The target is a DUF2004 domain-containing protein from Pseudoclavibacter chungangensis.

Target sequence: MGRAHRFHEGVPVTSLEHPYFVGVDAEPSDRVEVVWERYLELNGENLAVALWSRPGVAADTPTLDAFTRLLDDLGTIDERSREALRDALTADAAYLDHHVQGVDPRPATLDPDAREIDVDTFVAAMEPTGIDLRPGPDATAVIEYMIDPDEGDEAMTVTYTPAGDRLGVAWDR

Starting nanobody sequence: QVQLVETGGGLVQPGGSLRLSCTASGFTSRFPYMTWYRQAPGKQRELVAVIKRIGNETNYTDSVRGRFTISRDNTKNMVYLQMNSLKPEDTAVYYCNVAVSESWGQGTQVTVSS

A model of the two together, with the target as the first chain:
């Protein structure tokens, strides 16, 4: 079960009473921070899931319910995300080219001796490293994928609405 | 199990500066965010700053915004908190943590006093 962070200890707050996002405040925060977090397992790996506050935005039950459904179907979302990553890297190989040819040492997830690494192989080697959930009228779920999860600081992101509609893929440089 | 070691605290006068360091060991560098917290006597631990591993996205509690800067060095598994324009209200034990970790270090004492 996930865990909420209560960072306003000197001021009483009302919990939203959500069955999955336990302990999240009902009142809007005045800052950007992680207000709930949990590890989930995907393909044998743990990834951190964080619910972020946004200034002036209350976490609302319908959005949290939709996030819960997304997280309950994480394997399907991962498959769809990897398809989107393959399409994006086929159209623009910059992230792939950077890590295959532009960094030394090459990420440990990649064959050090391969001269070429095709998009399918590259995406299969990428690992999900985190999920950021942001509530509000323009709520999003953002899944981070890295080719160098242990030592890198660059990811590709796949962004969804709470309902699971894909909004886009980006290299977070 | 993650082990966290905070260093760099000390006694300074108001307006002074300190740089706190945090070393996280016993883990891969896969944590998507790292945080600094502080705890003053008789108070609960509070968030000071958070930094995402990816990009430069940082966020701060309002009382330190513009005075404190969180930064990260992935090659050394280090996170830093540069504290400038220190005030007596910043007096606390400072702790770092990594995403979803239940382990805490000993913290490092910061005392701002004339």
């Amino acid at each position: 079960m996930g865990r909420a962070h209560r960072f306003h200890e000197g001021v009483p707050v009302t919990s939203l009473e959500h069955p999955y996002f336990v302990g999240v405040d009902a009142e809007p925060s005045d800052r950007v921070e992680v207000v709930w977090e949990r590890y989930l397992e995907l393909n044998g790996e743990n990834l951190a899931v964080a619910l972020w506050s946004r200034p002036g935005v209350a976490a609302d039950t319908p959005t949290l319910d939709a996030f819960t459904r997304l997280l309950d179907d994480l394997g399907t979302i991962d498959e769809r995300s990897r398809e989107a990553l393959r399409d994006a890297l086929t159209a623009d190989a910059a992230y792939l080219d950077h890590h295959v040819q532009g960094v030394d040492p090459r990420p440990a997830t990649l064959d050090p001796d391969a001269r070429e690494i095709d998009v399918d192989t590259f995406v299969a080697a990428m690992e999900p490293t985190g999920i950021d959930l942001r509530p509000g009228p323009d709520a999003t779920a953002v899944i981070e994928y890295m080719i160098d999860p242990d030592e890198g600081d660059e990811a590709m992101t796949v962004t969804y609405t709470p309902a699971g509609d894909r909004l886009g893929v980006a290299w977070d440089r | 199990q993650v082990q966290l070691v905070e260093t760099g605290g000390g006694l300074v006068q108001p307006g002074g500066s300190l740089r706190l360091s945090c070393t996280a060991s016993g883990f891969t560098s896969r944590f998507p965010y790292m945080t600094w917290y502080r705890q003053a006597p008789g108070k609960q631990r509070e968030l000071v700053a958070v930094i995402k591993r990816i990009g430069n996205e940082t966020n701060y509690t309002d009382s330190v915004r513009g005075r404190f800067t969180i930064s990260r060095d992935n090659t050394k598994n280090m996170v830093y908190l540069q504290m400038n324009s220190l005030k007596p209200e910043d007096t606390a034990v400072y702790y770092c943590n990594v995403a979803v970790s239940e382990s805490w270090g000993q913290g490092t004492q910061v005392t701002v006093s004339s």

All structures and outcomes here are computed predictions, untested by experiment.

What happens if we change V to P at position 100, numbering sequentially along the nanobody? This CDR3 valine rests against the target's E37, R38, Y39 and A48, and its backbone hydrogen-bonds to E37.

Result: Predicted binding is much weaker, with no reliable placement of the nanobody, so we keep the starting design. Proline restricts the backbone and lacks an amide hydrogen, which may be costly with the surrounding loops unchanged.

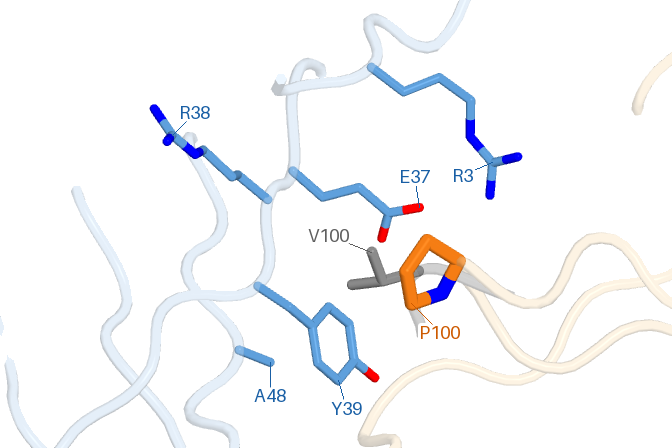
V to P at position 100 near target E37, R38, Y39 and A48, with the old side chain gray, the new one orange and target residues blue. These views use one predicted model apiece and draw its polar contacts as dashes; the text goes by what most predictions agree on, which may be fewer bonds.

What if that same edit comes with P to L at position 32? The binder's P32, in CDR1, touches target A48.

Result: The pair is predicted to be tolerated, about level with the start, and is not kept. L32 reaches target A48, V49, A50 and G130, while P100 retains the valine's packing partners and forms a backbone hydrogen bond to target Y39. Leucine's broader packing may offset the cost of P100.

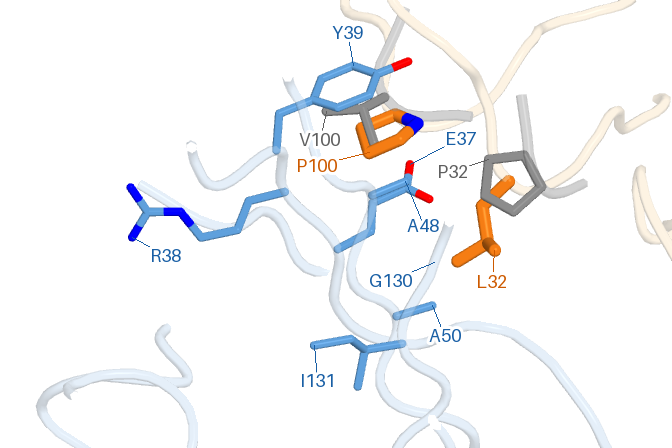
Edits V to P at position 100 and P to L at position 32, with target E37, Y39, A48, A50 and G130.

Does E to D at position 57 matter? This CDR2 glutamate has no persistent contact with the target.

Result: The mutant underperforms badly in silico and has no dependable bound structure. The charge is the same and the side chain just one carbon shorter; the starting contacts do not explain the loss.

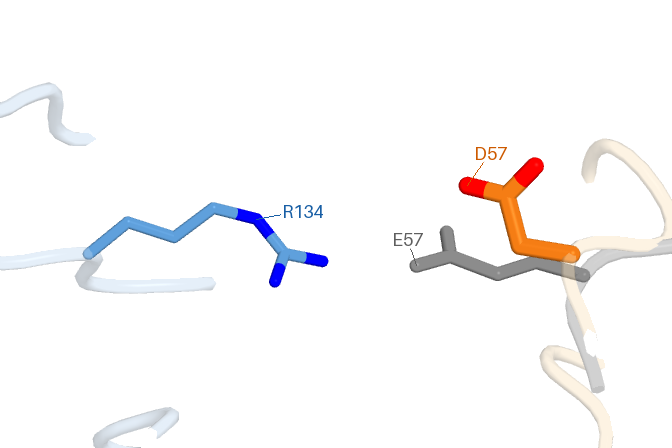
E to D at position 57, beside target R134.

How about S to Y at position 29 with P to L at position 32? In CDR1, S29 has no steady partner, and P32 meets target A48.

Result: Predicted binding is weaker, and the binding geometry is uncertain. Since leucine is accommodated in an earlier mutant, crowding by tyrosine is plausible, but neither edit is tested alone.

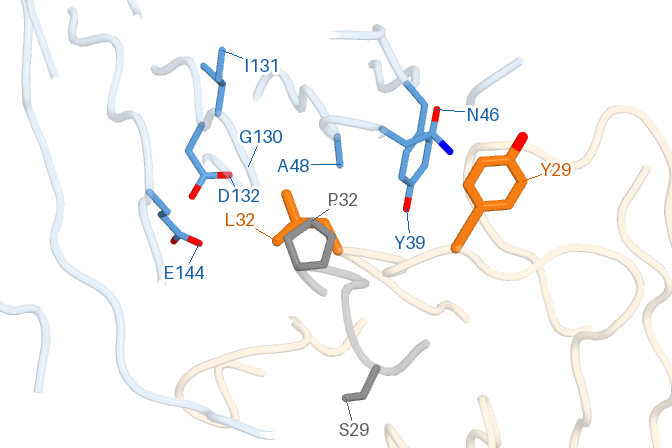
Edits S to Y at position 29 and P to L at position 32, with target Y39, N46, A48 and G130.

Suppose we combine A to G at position 99 with V to P at position 100? The backbones of A99 and V100 hydrogen-bond to target Y39 and E37, respectively.

Result: This mutant outperforms the start in silico and becomes the best design so far. G99 only grazes target E37, while P100 sits against target E37, R38, Y39 and A48. Because proline alone fares poorly, glycine makes the difference in this pairing, perhaps by letting the loop bend around the rigid ring.

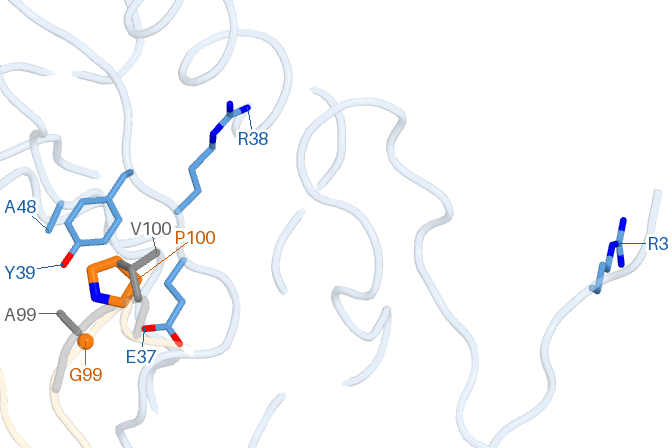
Edits A to G at position 99 and V to P at position 100, with target E37, R38, Y39 and A48.

With G99 and P100 carried forward, what does N to W at position 59 do? This CDR2 asparagine lies against target V32.

Result: The edit is predicted to be severely damaging, and no convincing complex emerges. The large indole ring may not fit where a small polar side chain does.

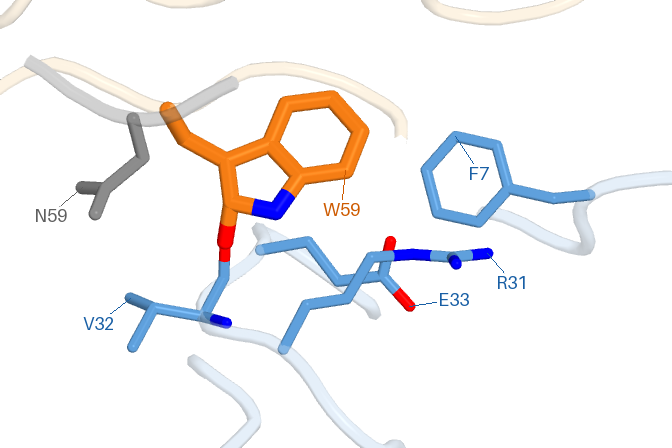
N to W at position 59, with target F7, R31, V32 and E33.

What follows from P to V at position 32 and Y to V at position 33? P32 touches target A48, while Y33 contacts target V34, A50 and W52 and hydrogen-bonds to target E37.

Result: Predicted binding is far weaker, with no trustworthy arrangement to inspect. Valine offers neither tyrosine's ring nor its hydroxyl, a likely cost, although either edit could contribute.

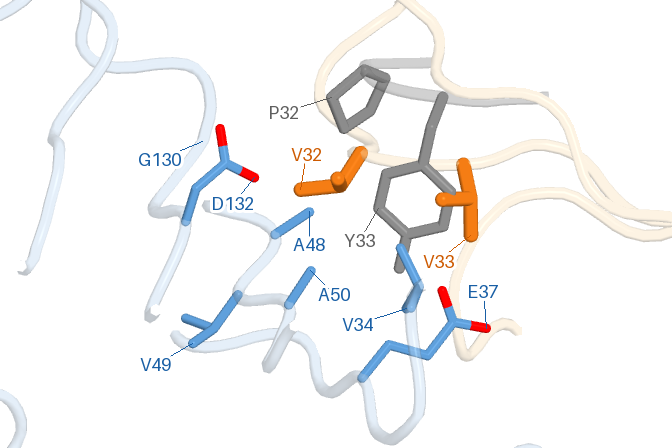
Edits P to V at position 32 and Y to V at position 33, with target V34, E37, A48 and A50.

What about adding positive charge, through T to R at position 28 and I to K at position 54? T28 in CDR1 has no lasting contact; I54 in CDR2 nestles among target E144, M146, D153, A155 and D172.

Result: The mutant underperforms the best design so far in silico. R28 forms salt bridges with target E127 and D150, and K54 with target E154. However, the nanobody shifts, and its R30 and R53 lose contacts with the target's P149–D150 stretch. The new charge pairs seem to come at the expense of existing interactions.

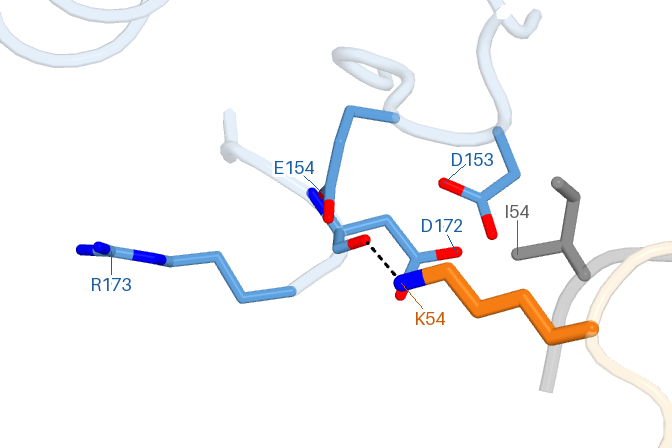
I to K at position 54, with the old binder laid onto the new pose near target D153, E154, D172 and R173.

What do we get from R to G at position 53 with N to Y at position 59? In CDR2, R53 lies against target M146 and hydrogen-bonds to the backbone of target P149 and G152, while N59 touches target V32.

Result: Predicted binding is much weaker, and the nanobody has no well-defined position. Glycine cannot supply arginine's side-chain hydrogen bonds, and tyrosine, like tryptophan, may be too large at position 59. The two effects cannot be separated here.

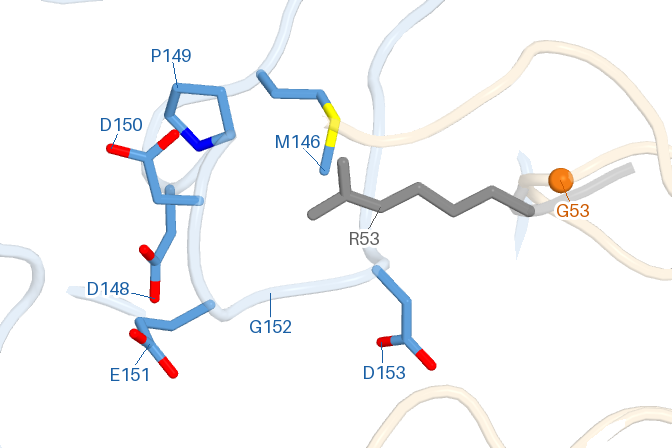
R to G at position 53, with target M146, P149, D150 and G152.

How does K to R at position 52 fare? This CDR2 lysine leans on target W52 and forms salt bridges with target D132 and E144, close to the target's positive R134.

Result: The edit is predicted to destabilize the complex. Arginine keeps the same partners, but binder I54 loses touch with target M146. The bulkier charged group may disturb nearby packing.

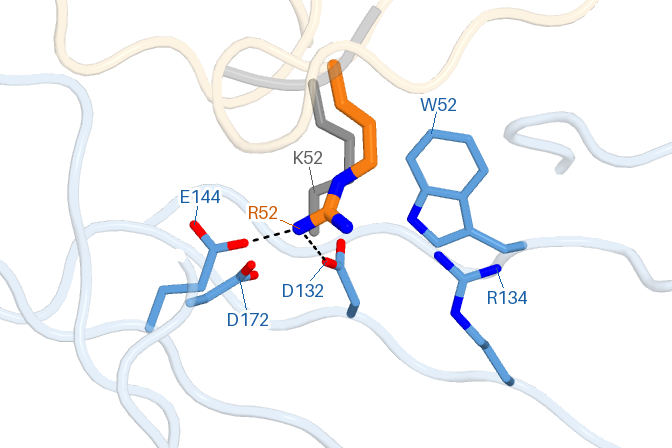
K to R at position 52, with target W52, D132, R134 and E144.

And K to N at position 52, together with T to H at position 28? K52 pairs with target D132 and E144, whereas T28 has no regular partner.

Result: The pair is predicted to be highly damaging, leaving the bound structure in doubt. A short, neutral asparagine cannot replace lysine's salt bridges, which is the likelier cause, though histidine may also play a part.

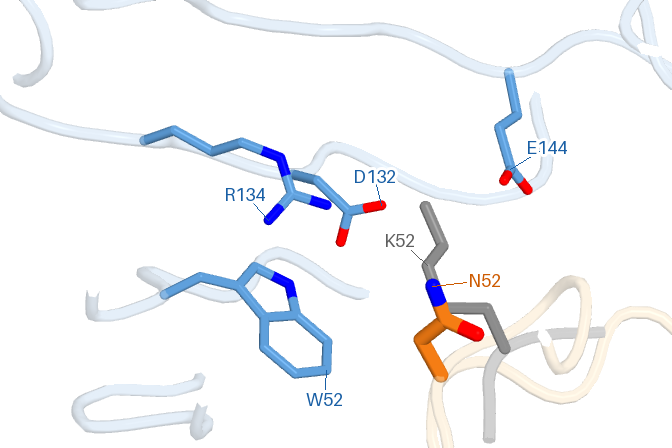
K to N at position 52, with target W52, D132, R134 and E144.

What would you expect of P to F at position 32 with R to L at position 53? P32 meets target A48, and R53 contacts target M146 and the backbone of the target's P149–G152 loop.

Result: This mutant underperforms by a wide margin in silico, with no credible placement on the target. Leucine's side chain cannot hydrogen-bond to that loop, and phenylalanine may be too bulky at position 32; either could be responsible.

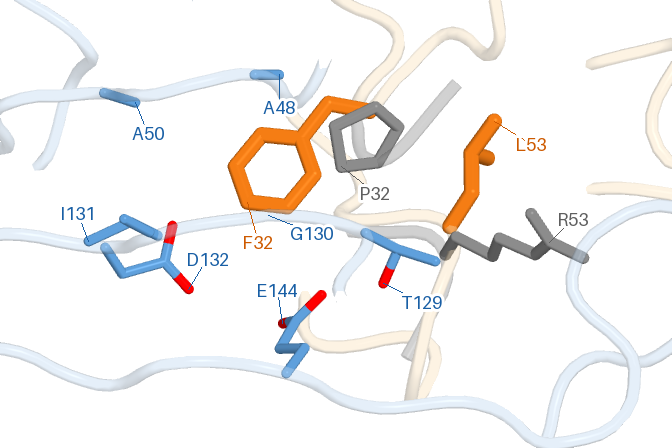
Edits P to F at position 32 and R to L at position 53, with target A48, A50, G130, D132 and E144.

What if P to L at position 32 accompanies I to A at position 54? P32 touches target A48, while I54 contacts target E144, M146, D153, A155 and D172.

Result: Predicted binding is stronger, and both edits join the best design so far. L32 rests on target A48 and G130, while A54 only brushes the isoleucine's former partners. Binder S29 gains contacts with target Y39 and N46, and the backbone of binder R30 hydrogen-bonds to Y39, although some contacts go, including R30's salt bridge with target E45. Leucine may seat CDR1 better while alanine eases crowding in an acidic patch, but the credit belongs to the pair.

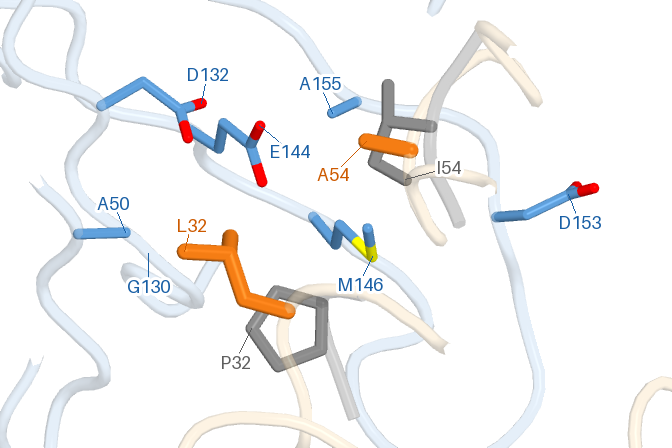
Edits P to L at position 32 and I to A at position 54, with target A50, G130, E144, M146 and D153.

What is the effect of M to A at position 34? This CDR1 methionine makes no sustained contact with the target.

Result: The edit is predicted to be advantageous and is carried forward. A34 has no steady target partner either, but CDR2 adjusts: E57 forms a salt bridge with target R134, A54 settles against target M146, and R53 trades its contacts with target M146 and G152 for a hydrogen bond to the backbone of target D150. The benefit is probably indirect, through repacking within the nanobody.

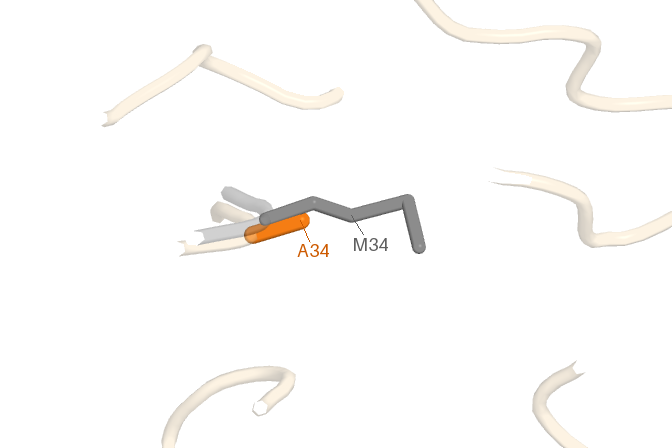
M to A at position 34, with no target residue close enough to be drawn.

How about Y to F at position 33 with A to G at position 54? Y33 lies against target V34 and W52 and hydrogen-bonds to target E37, while A54 touches target M146.

Result: The pair is predicted to destabilize the complex greatly, and no reliable binding geometry remains. Phenylalanine lacks the hydroxyl that reaches E37, and glycine gives up a methyl group and loosens the backbone. Either loss could matter.

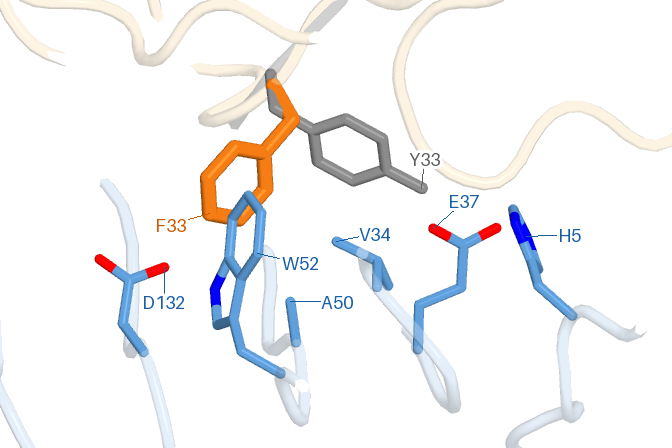
Y to F at position 33, with the mutant laid onto the earlier design's pose near target V34, E37, A50 and W52.

The overall best design is therefore the one with P to L at position 32, M to A at position 34, I to A at position 54, A to G at position 99 and V to P at position 100. It far outperforms the start in silico, and its interface is predicted with confidence.

Final nanobody sequence: QVQLVETGGGLVQPGGSLRLSCTASGFTSRFLYATWYRQAPGKQRELVAVIKRAGNETNYTDSVRGRFTISRDNTKNMVYLQMNSLKPEDTAVYYCNVGPSESWGQGTQVTVSS

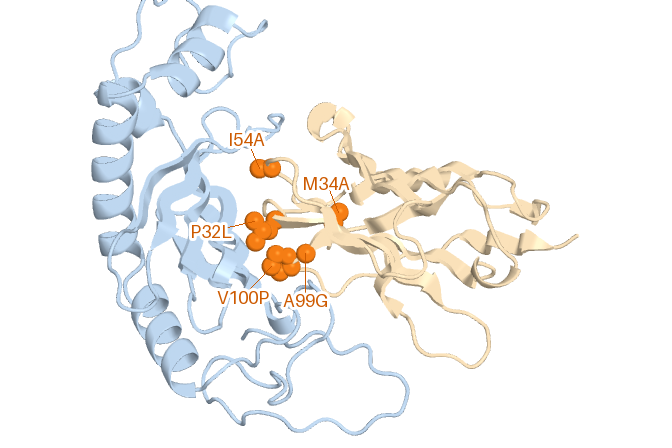
The whole final complex, with the target pale blue, the binder pale orange and the side chains that differ from the start as orange spheres.

So what does this target want from a binder? In CDR1, the predictions favor leucine at 32 over the target's A48, V49, A50 and G130, and tyrosine at 33, with its ring against target V34 and W52 and a hydrogen bond to target E37. Beside them, a small polar S29 meets target Y39 and N46, and R30 pairs with target E127 and D150.

In CDR2, they favor lysine at 52 for target D132 and E144, arginine at 53 for the backbone of target P149 and D150, a compact alanine at 54 against target M146, and glutamate at 57, long enough to reach target R134. In CDR3, proline at 100 suits the target's E37–Y39 strand when glycine precedes it. Away from direct contact, alanine is preferred to methionine at 34.

The predictions argue against arginine at 52, aspartate at 57, tryptophan at 59 and proline at 100 on its own. With less certainty, because the edits come in pairs, they also discourage aromatic bulk at 29 or 32, replacing Y33 or R53, removing the charge at 52, and adding positive charge at 28 and 54.